The target is a Fic family protein from Bacteroidota.

Target sequence: MITLIQAEKIHNILIDSFGGTKGIRDQGGLMSALSRPFQTFEGSDLYITVIEKAAALIESLINKHPFIDGNKRTGYVLMRLLLLDNGRALFQVSNQPL

Starting nanobody, numbered sequentially along the chain: QVQLVESGGGLVQAGGSLRLSCAASGINSSVSIMGWYRQAPGKERELVAGIEVDYDKTYYADSVKGRFTISRDNAKNTVYLQMNSLKPEDTAVYYCAAQYYYSGTPDYWGQGTQVTVSS

Backbone model:
């Protein structure tokens, strides 16, 4: 799962690169959006494939509008990050060689 | 606090239809899924249908697919279960439930409404 801290760092980088105002407008909405791809229902994942998880993530980020600016661009980058991590629930914090 | 009140249960002949309603109060942004469960005498409570509140995505038990439809009215905070082509096997107490986005199971339950399907 992409963490709040990771999402904010990516948002800050994108605002620095492309302009706009930094900040989280709705932290509860951000947490809800980041959690949606990994939500369970009746003991099973609600979104099974990595593609489904990625779609759920970007849909929620756009609809919740949790950042002051850059929600679409931030949403796209976070969706791509999720796809690269193969939809795993855990962010692997890694000091390890790639 | 979330409160759920079911209505619309009753006696109906096989092949008939019923529409259940769940009036919800106290719903907050943490509630992500609302749904219908049922429990027949001597059996475990089982999922019938669920709906993801903010996105209207729906889920059905295999036994009811094509016959039951879950929907909701945001303006009234009400969730519906349209039950068509009813069978005697659908006889049960039907419960409305609400679930937080961080929970794997329902956090709140209604009191239940009886549905009886006669042959």
């Amino acid at each position: 799962m992409i963490t709040l801290i990771q999402a904010e760092k990516i948002h800050n980088i994108l605002i620095d690169s492309f302009g706009g105002t930094k900040g989280i407008r709705d932290q509860g909405g951000l947490m809800s959006a980041l959690s949606r791809p990994f939500q369970t229902f009746e003991g099973s994942d609600l979104y099974i494939t990595v593609i489904e998880k990625a779609a759920a993530l970007i849909e929620s980020l756009i609809n919740k509008h949790p950042f002051i600016d850059g929600n679409k661009r931030t949403g796209y980058v976070l969706m791509r990050l999720l796809l690269l991590d193969n939809g795993r629930a855990l962010f692997q914090v890694s000091n390890q060689p790639l | 606090q979330v409160q759920l009140v079911e209505s619309g249960g009753g006696l109906v002949q096989a092949g008939g239809s019923l529409r259940l309603s769940c009036a919800a109060s106290g719903i907050n942004s943490s509630v992500s899924i609302m749904g219908w469960y049922r429990q027949a005498p001597g059996k475990e409570r089982e999922l019938v249908a669920g709906i993801e509140v903010d996105y209207d995505k729906t889920y059905y038990a295999d036994s009811v697919k094509g016959r039951f439809t879950i929907s909701r009215d945001n303006a009234k905070n009400t969730v519906y279960l349209q039950m068509n082509s009813l069978k005697p096997e659908d006889t049960a107490v039907y419960y409305c439930a609400a679930q937080y986005y961080y929970s794997g199971t329902p956090d709140y339950w209604g009191q239940g409404t009886q549905v009886t399907v006669s042959s």

All structures and binding outcomes here are computed predictions, not measurements.

G50A adds a methyl group to a CDR2 glycine that grazes target F41. The modelled interaction is essentially unchanged, and the starting design remains the baseline. Alanine packs against F41, apparently fitting without adding much.

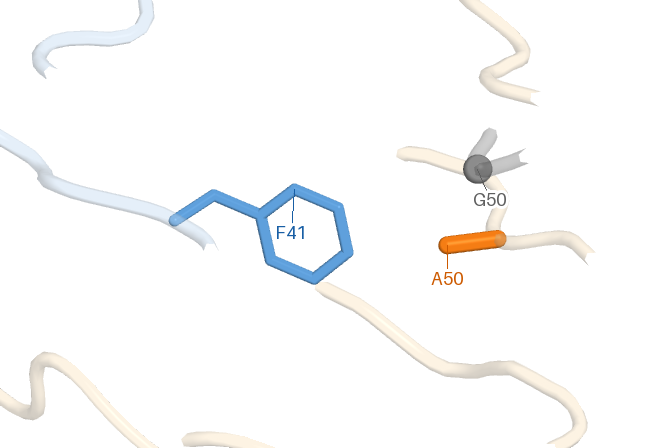
G50A beside target F41, with the old side chain gray, the new one orange and target residues blue. Only one of the repeated predictions is pictured each time, with dashes for its possible hydrogen bonds; some don't hold up in repeat predictions, and the text doesn't count them.

S32L replaces a CDR1 serine that hydrogen-bonds to target Q39. The variant underperforms badly in silico and is dropped. It has no reliable pose, so crowding by the longer leucine is only a guess.

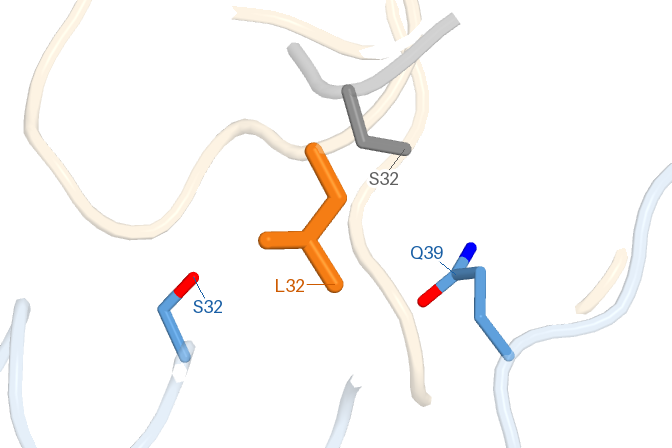
S32L with target S32 and Q39.

Q99R changes a CDR3 glutamine that hydrogen-bonds to the backbone of target T40. The modelled interaction gets weaker, so glutamine stays. Again the pose is uncertain; a long, charged arginine may fit this backbone contact poorly.

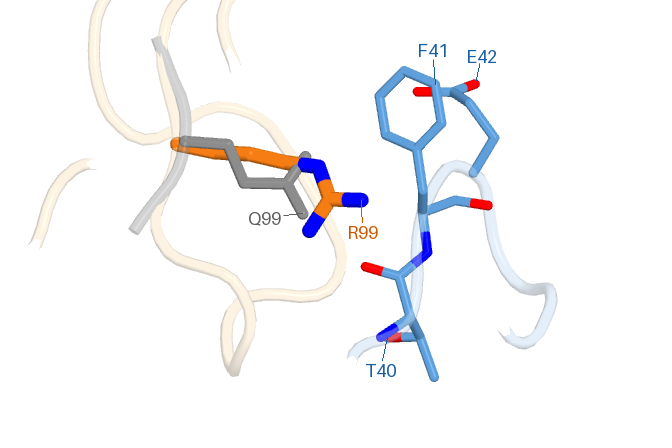
Q99R, laid onto the earlier pose, with target T40, F41 and E42.

Y55E removes a CDR2 ring that lies against target R36, E59, S60 and N63 and hydrogen-bonds to S60. The variant performs about as well in silico, leaving the baseline in place. Glutamate forms a salt bridge with R36 but sits near the like-charged E59, while binder D54 switches its salt bridge from K64 to R36 and binder E52 loses its own. Gains and losses may cancel.

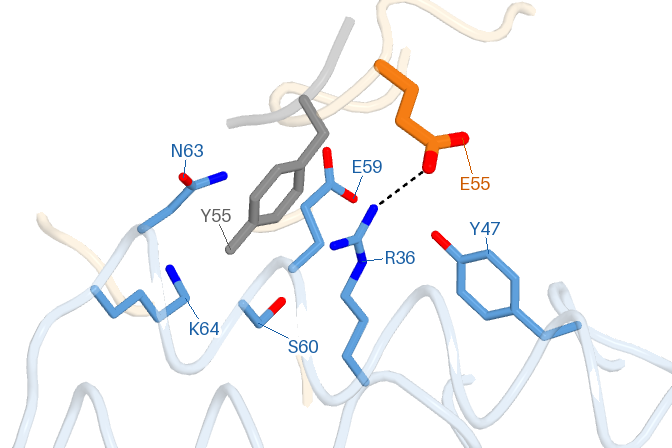
Y55E with target R36, E59, S60, N63 and K64.

S30T+V31I+Y55G+Y100N removes the same ring and changes three CDR1 and CDR3 residues that lack steady target contacts. The modelled interface improves, and this becomes the baseline. T30 packs on target G28, while I31, G55 and N100 touch the target only lightly. Binder D54 gains a backbone hydrogen bond to target R36, and binder I33 and E52 gain packing. Glycine may let CDR2 settle closer, but no single mutation can be credited.

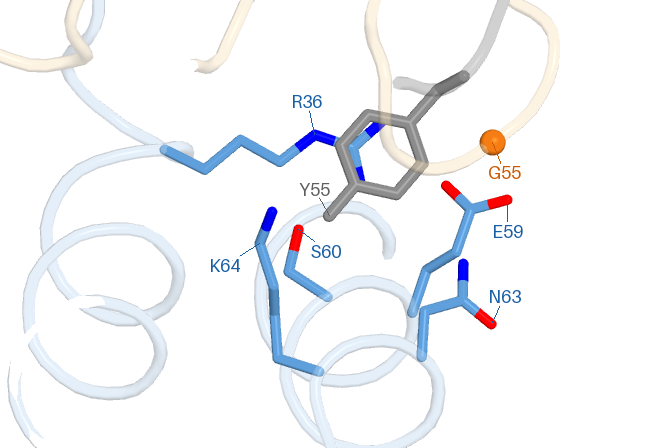
Y55G with target R36, E59, S60, N63 and K64.

Y102S shrinks a CDR3 residue with no consistent target contact. It outperforms the baseline in silico and is carried forward. Serine makes no steady contact either, so the contacts leave this gain unexplained.

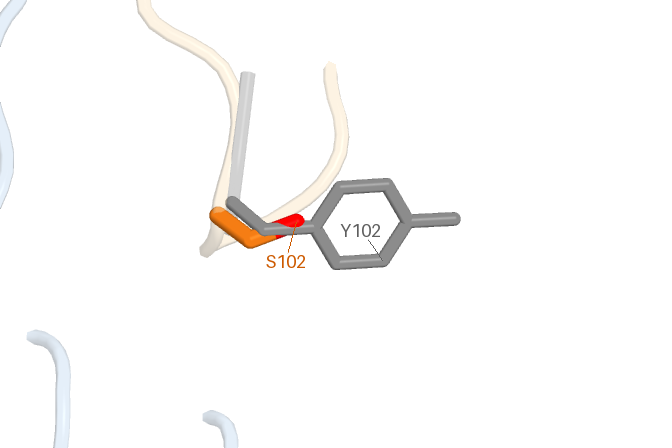
Y102S, with no target residue close enough to draw.

S32V takes away the binder serine's hydrogen bond to target Q39. The modelled interaction gets much stronger, making this the new baseline. Valine only brushes target S32 and Q39, but binder S29 gains a backbone hydrogen bond to target S32. Given the leucine result, a compact, beta-branched side chain may shape CDR1 favorably where a longer one cannot.

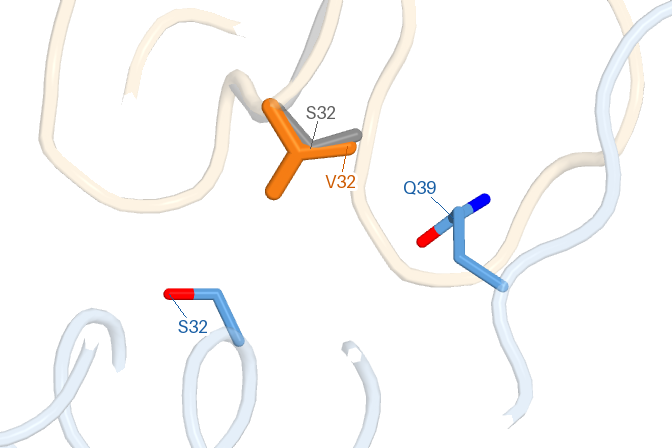
S32V with target S32 and Q39.

I33L+E52I+D54N+G104S alters four contact residues. Binder I33 packs on target F41, and G104 shares a backbone hydrogen bond with target E42. In CDR2, E52 forms a salt bridge with target R36 and contacts L46 and Y47, while D54 forms one with target K64 and contacts R36, S60 and N63. The modelled interface deteriorates sharply, and the set is discarded. L33 touches more of the target and S104 keeps the backbone bond, but I52 retains only L46 and N54 makes only faint contacts. Losing both salt bridges is a likely cause, though it is not isolated.

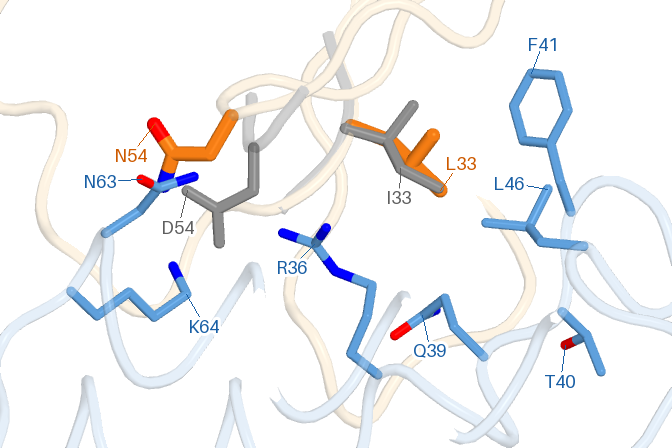
D54N and I33L with target R36, Q39, F41, L46, N63 and K64.

In S29D+E52W+Y59L+S103N, the binder again gives up E52. Of the other original residues, S29 hydrogen-bonds to target D26, G29 and S32, Y59 packs on target F41 and L46, and S103 bonds through its backbone to target Q39. The variant falls far below the baseline in silico and is set aside. D29 gains a salt bridge with target K64 but faces the like-charged D26. W52 loses the salt bridge and hydrogen bond, L59 loses L46, and N103 keeps its backbone bond. Repulsion and lost contacts plausibly add up.

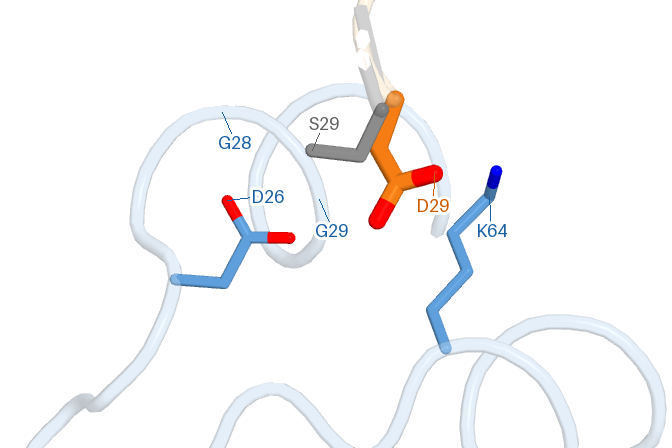
S29D with target D26, G28, G29 and K64.

T30S+G55Y+N100Y+G104S restores three starting residues and changes the glycine bonded to target E42. In the baseline, T30 packs on target G28, G55 skims target R36, E59 and N63, and N100 grazes target Q39. The modelled interaction weakens, so the baseline stands. Y55 recovers its contacts and S104 adds a hydrogen bond to target T40, yet S30 loosens from G28 and binder D54 loses its hydrogen bonds to R36 and S60. The ring may compete with D54, although the mutations cannot be separated.

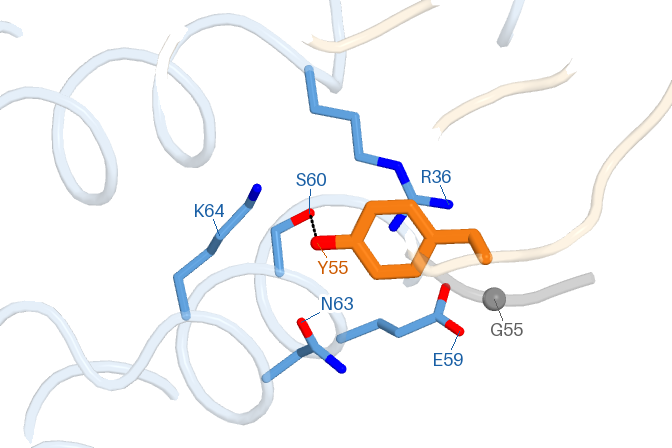
G55Y with target R36, E59, S60, N63 and K64.

G50Q puts a longer, polar side chain on the glycine that just reaches target F41. The modelled interface deteriorates greatly, and glycine is kept. Q50 packs on F41 and bonds to the target T40 backbone, but binder I33 loses F41 and framework Y37 loses its hydrogen bond and packing with target E42. The space seems to hold a methyl group but not a glutamine.

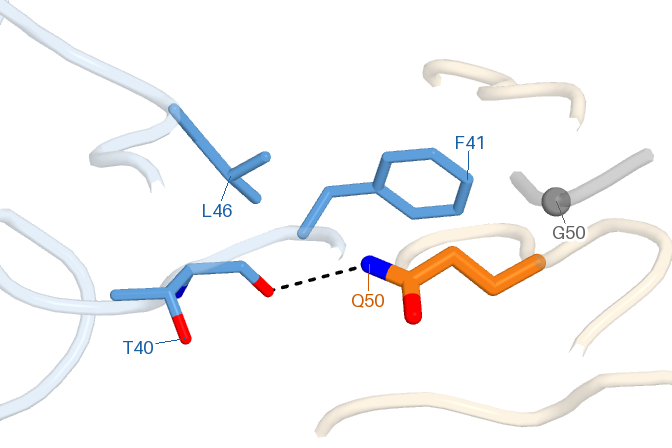
G50Q with target T40, F41 and L46.

V53A trims a CDR2 valine in marginal contact with target K64. This underperforms in silico and is not adopted. Alanine has no steady contact, binder E52 loses packing on target Y47, and binder D54 loses it on target N63. Valine probably braces its two acidic neighbors.

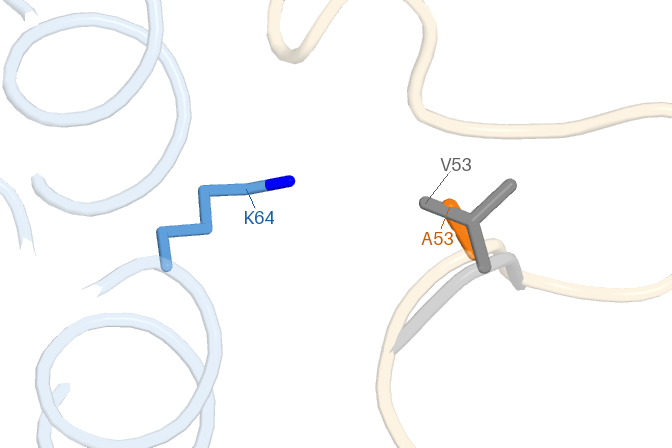
V53A beside target K64.

D54Q+Y59K+Q99Y+Y101R replaces the binder residues that pair with target K64, cover F41 and L46, bond to the T40 backbone, and pack on M31 and S32, respectively. The modelled interaction becomes far weaker, and none is kept. Q54 has a hydrogen bond to K64 in place of the salt bridge, K59 loses L46, and Y99 trades T40 for F41 and E42. R101 adds contacts, but binder S29, T30 and S103 each lose one. The new contacts apparently cannot make up for this scattered disruption.

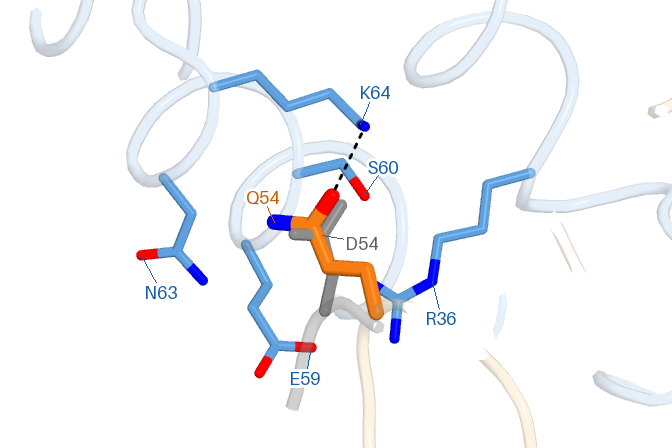
D54Q with target R36, S60, N63 and K64.

Y59S removes only the CDR2 ring resting on target F41 and L46. The modelled interface deteriorates, so tyrosine stays. Serine still meets F41 but not L46, and binder D54 loses target S60 and N63. Leucine and lysine also missed L46, suggesting that the broad ring is what spans both hydrophobic residues.

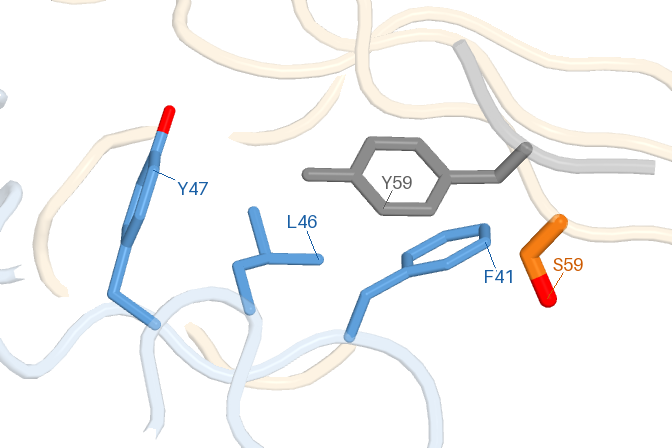
Y59S with target F41, L46 and Y47.

D54S shortens and neutralizes the aspartate that engages target R36, S60, N63 and K64. The variant underperforms the baseline in silico and is dropped. Only the backbone bond to R36 survives. This single change supports a role for the carboxylate, consistent with the asparagine and glutamine variants.

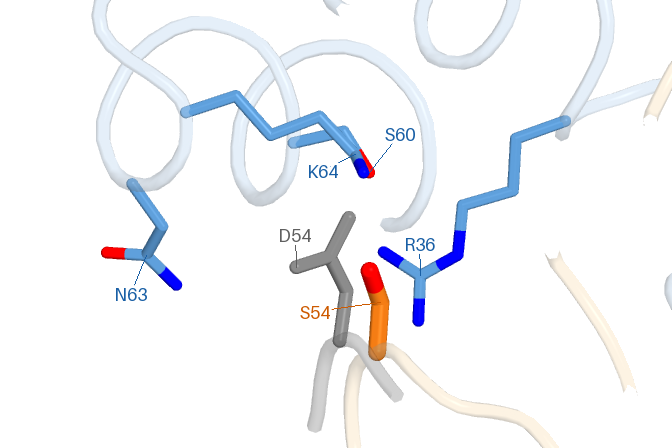
D54S with target R36, S60, N63 and K64.

I33V+E52R+T105K+P106A shortens the isoleucine on target F41, reverses the charge paired with target R36, and changes two CDR3 residues that brush target E42. The modelled interaction gets much weaker, and the baseline holds. V33 keeps F41, while K105 and A106 make no steady contact. R52 hydrogen-bonds to target Q39 and Y47 but puts a positive charge beside R36, which now pairs with binder D54 and D56. Repulsion and a rearranged CDR2 are plausible causes.

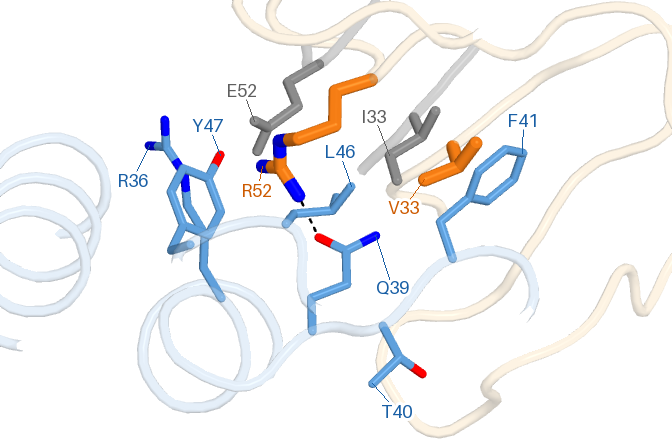
E52R and I33V with target R36, Q39, F41, L46 and Y47.

T105S removes a methyl group from a CDR3 threonine at the edge of target E42. The modelled interface is about as good as before, and the baseline is retained. Serine keeps the light contact, so the methyl probably contributes little.

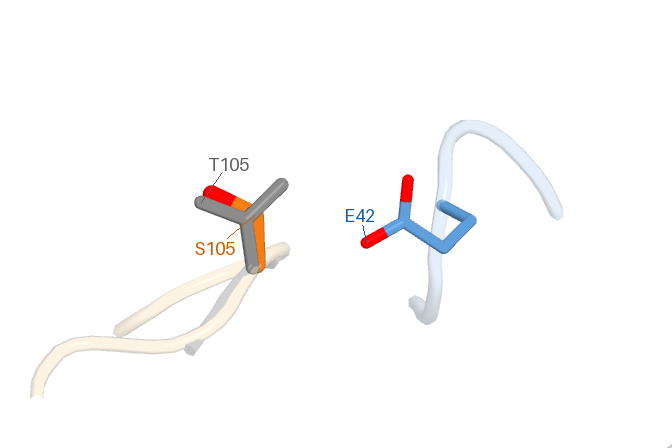
T105S beside target E42.

The best design overall carries S30T+V31I+S32V+Y55G+Y100N+Y102S. It far outperforms the start in silico, and its interface is predicted with confidence.

Final sequence: QVQLVESGGGLVQAGGSLRLSCAASGINSTIVIMGWYRQAPGKERELVAGIEVDGDKTYYADSVKGRFTISRDNAKNTVYLQMNSLKPEDTAVYYCAAQNYSSGTPDYWGQGTQVTVSS

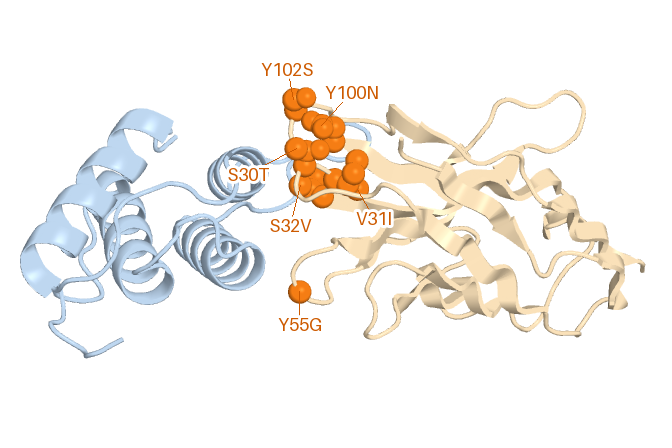
The final complex, with the target pale blue, the binder pale orange and side chains that differ from the start as orange spheres.

The predictions favor a binder that meets the target's R36 and K64 with acidic side chains, here E52 and D54, with V53 between them. The evidence is direct for D54, whereas E52 was only changed alongside other residues. Target F41 and L46 suit hydrophobic cover from binder Y59, helped on F41 by I33 and framework L47, with glycine or alanine at position 50. The target's Q39, T40 and E42 take hydrogen bonds from binder S103, Q99, Y37 and G104. Around target D26 to S32, the model favors small polar S29 and T30, with Y101 packing on target M31 and S32.

Away from these main contacts, the predictions favor valine at binder position 32, serine at 102 and, less certainly, glycine at 55. They disfavor leucine at 32, glutamine at 50, arginine at 99 and serine at 54 or 59. Like charges beside target R36 or D26 also look risky, as do added contacts that displace existing ones.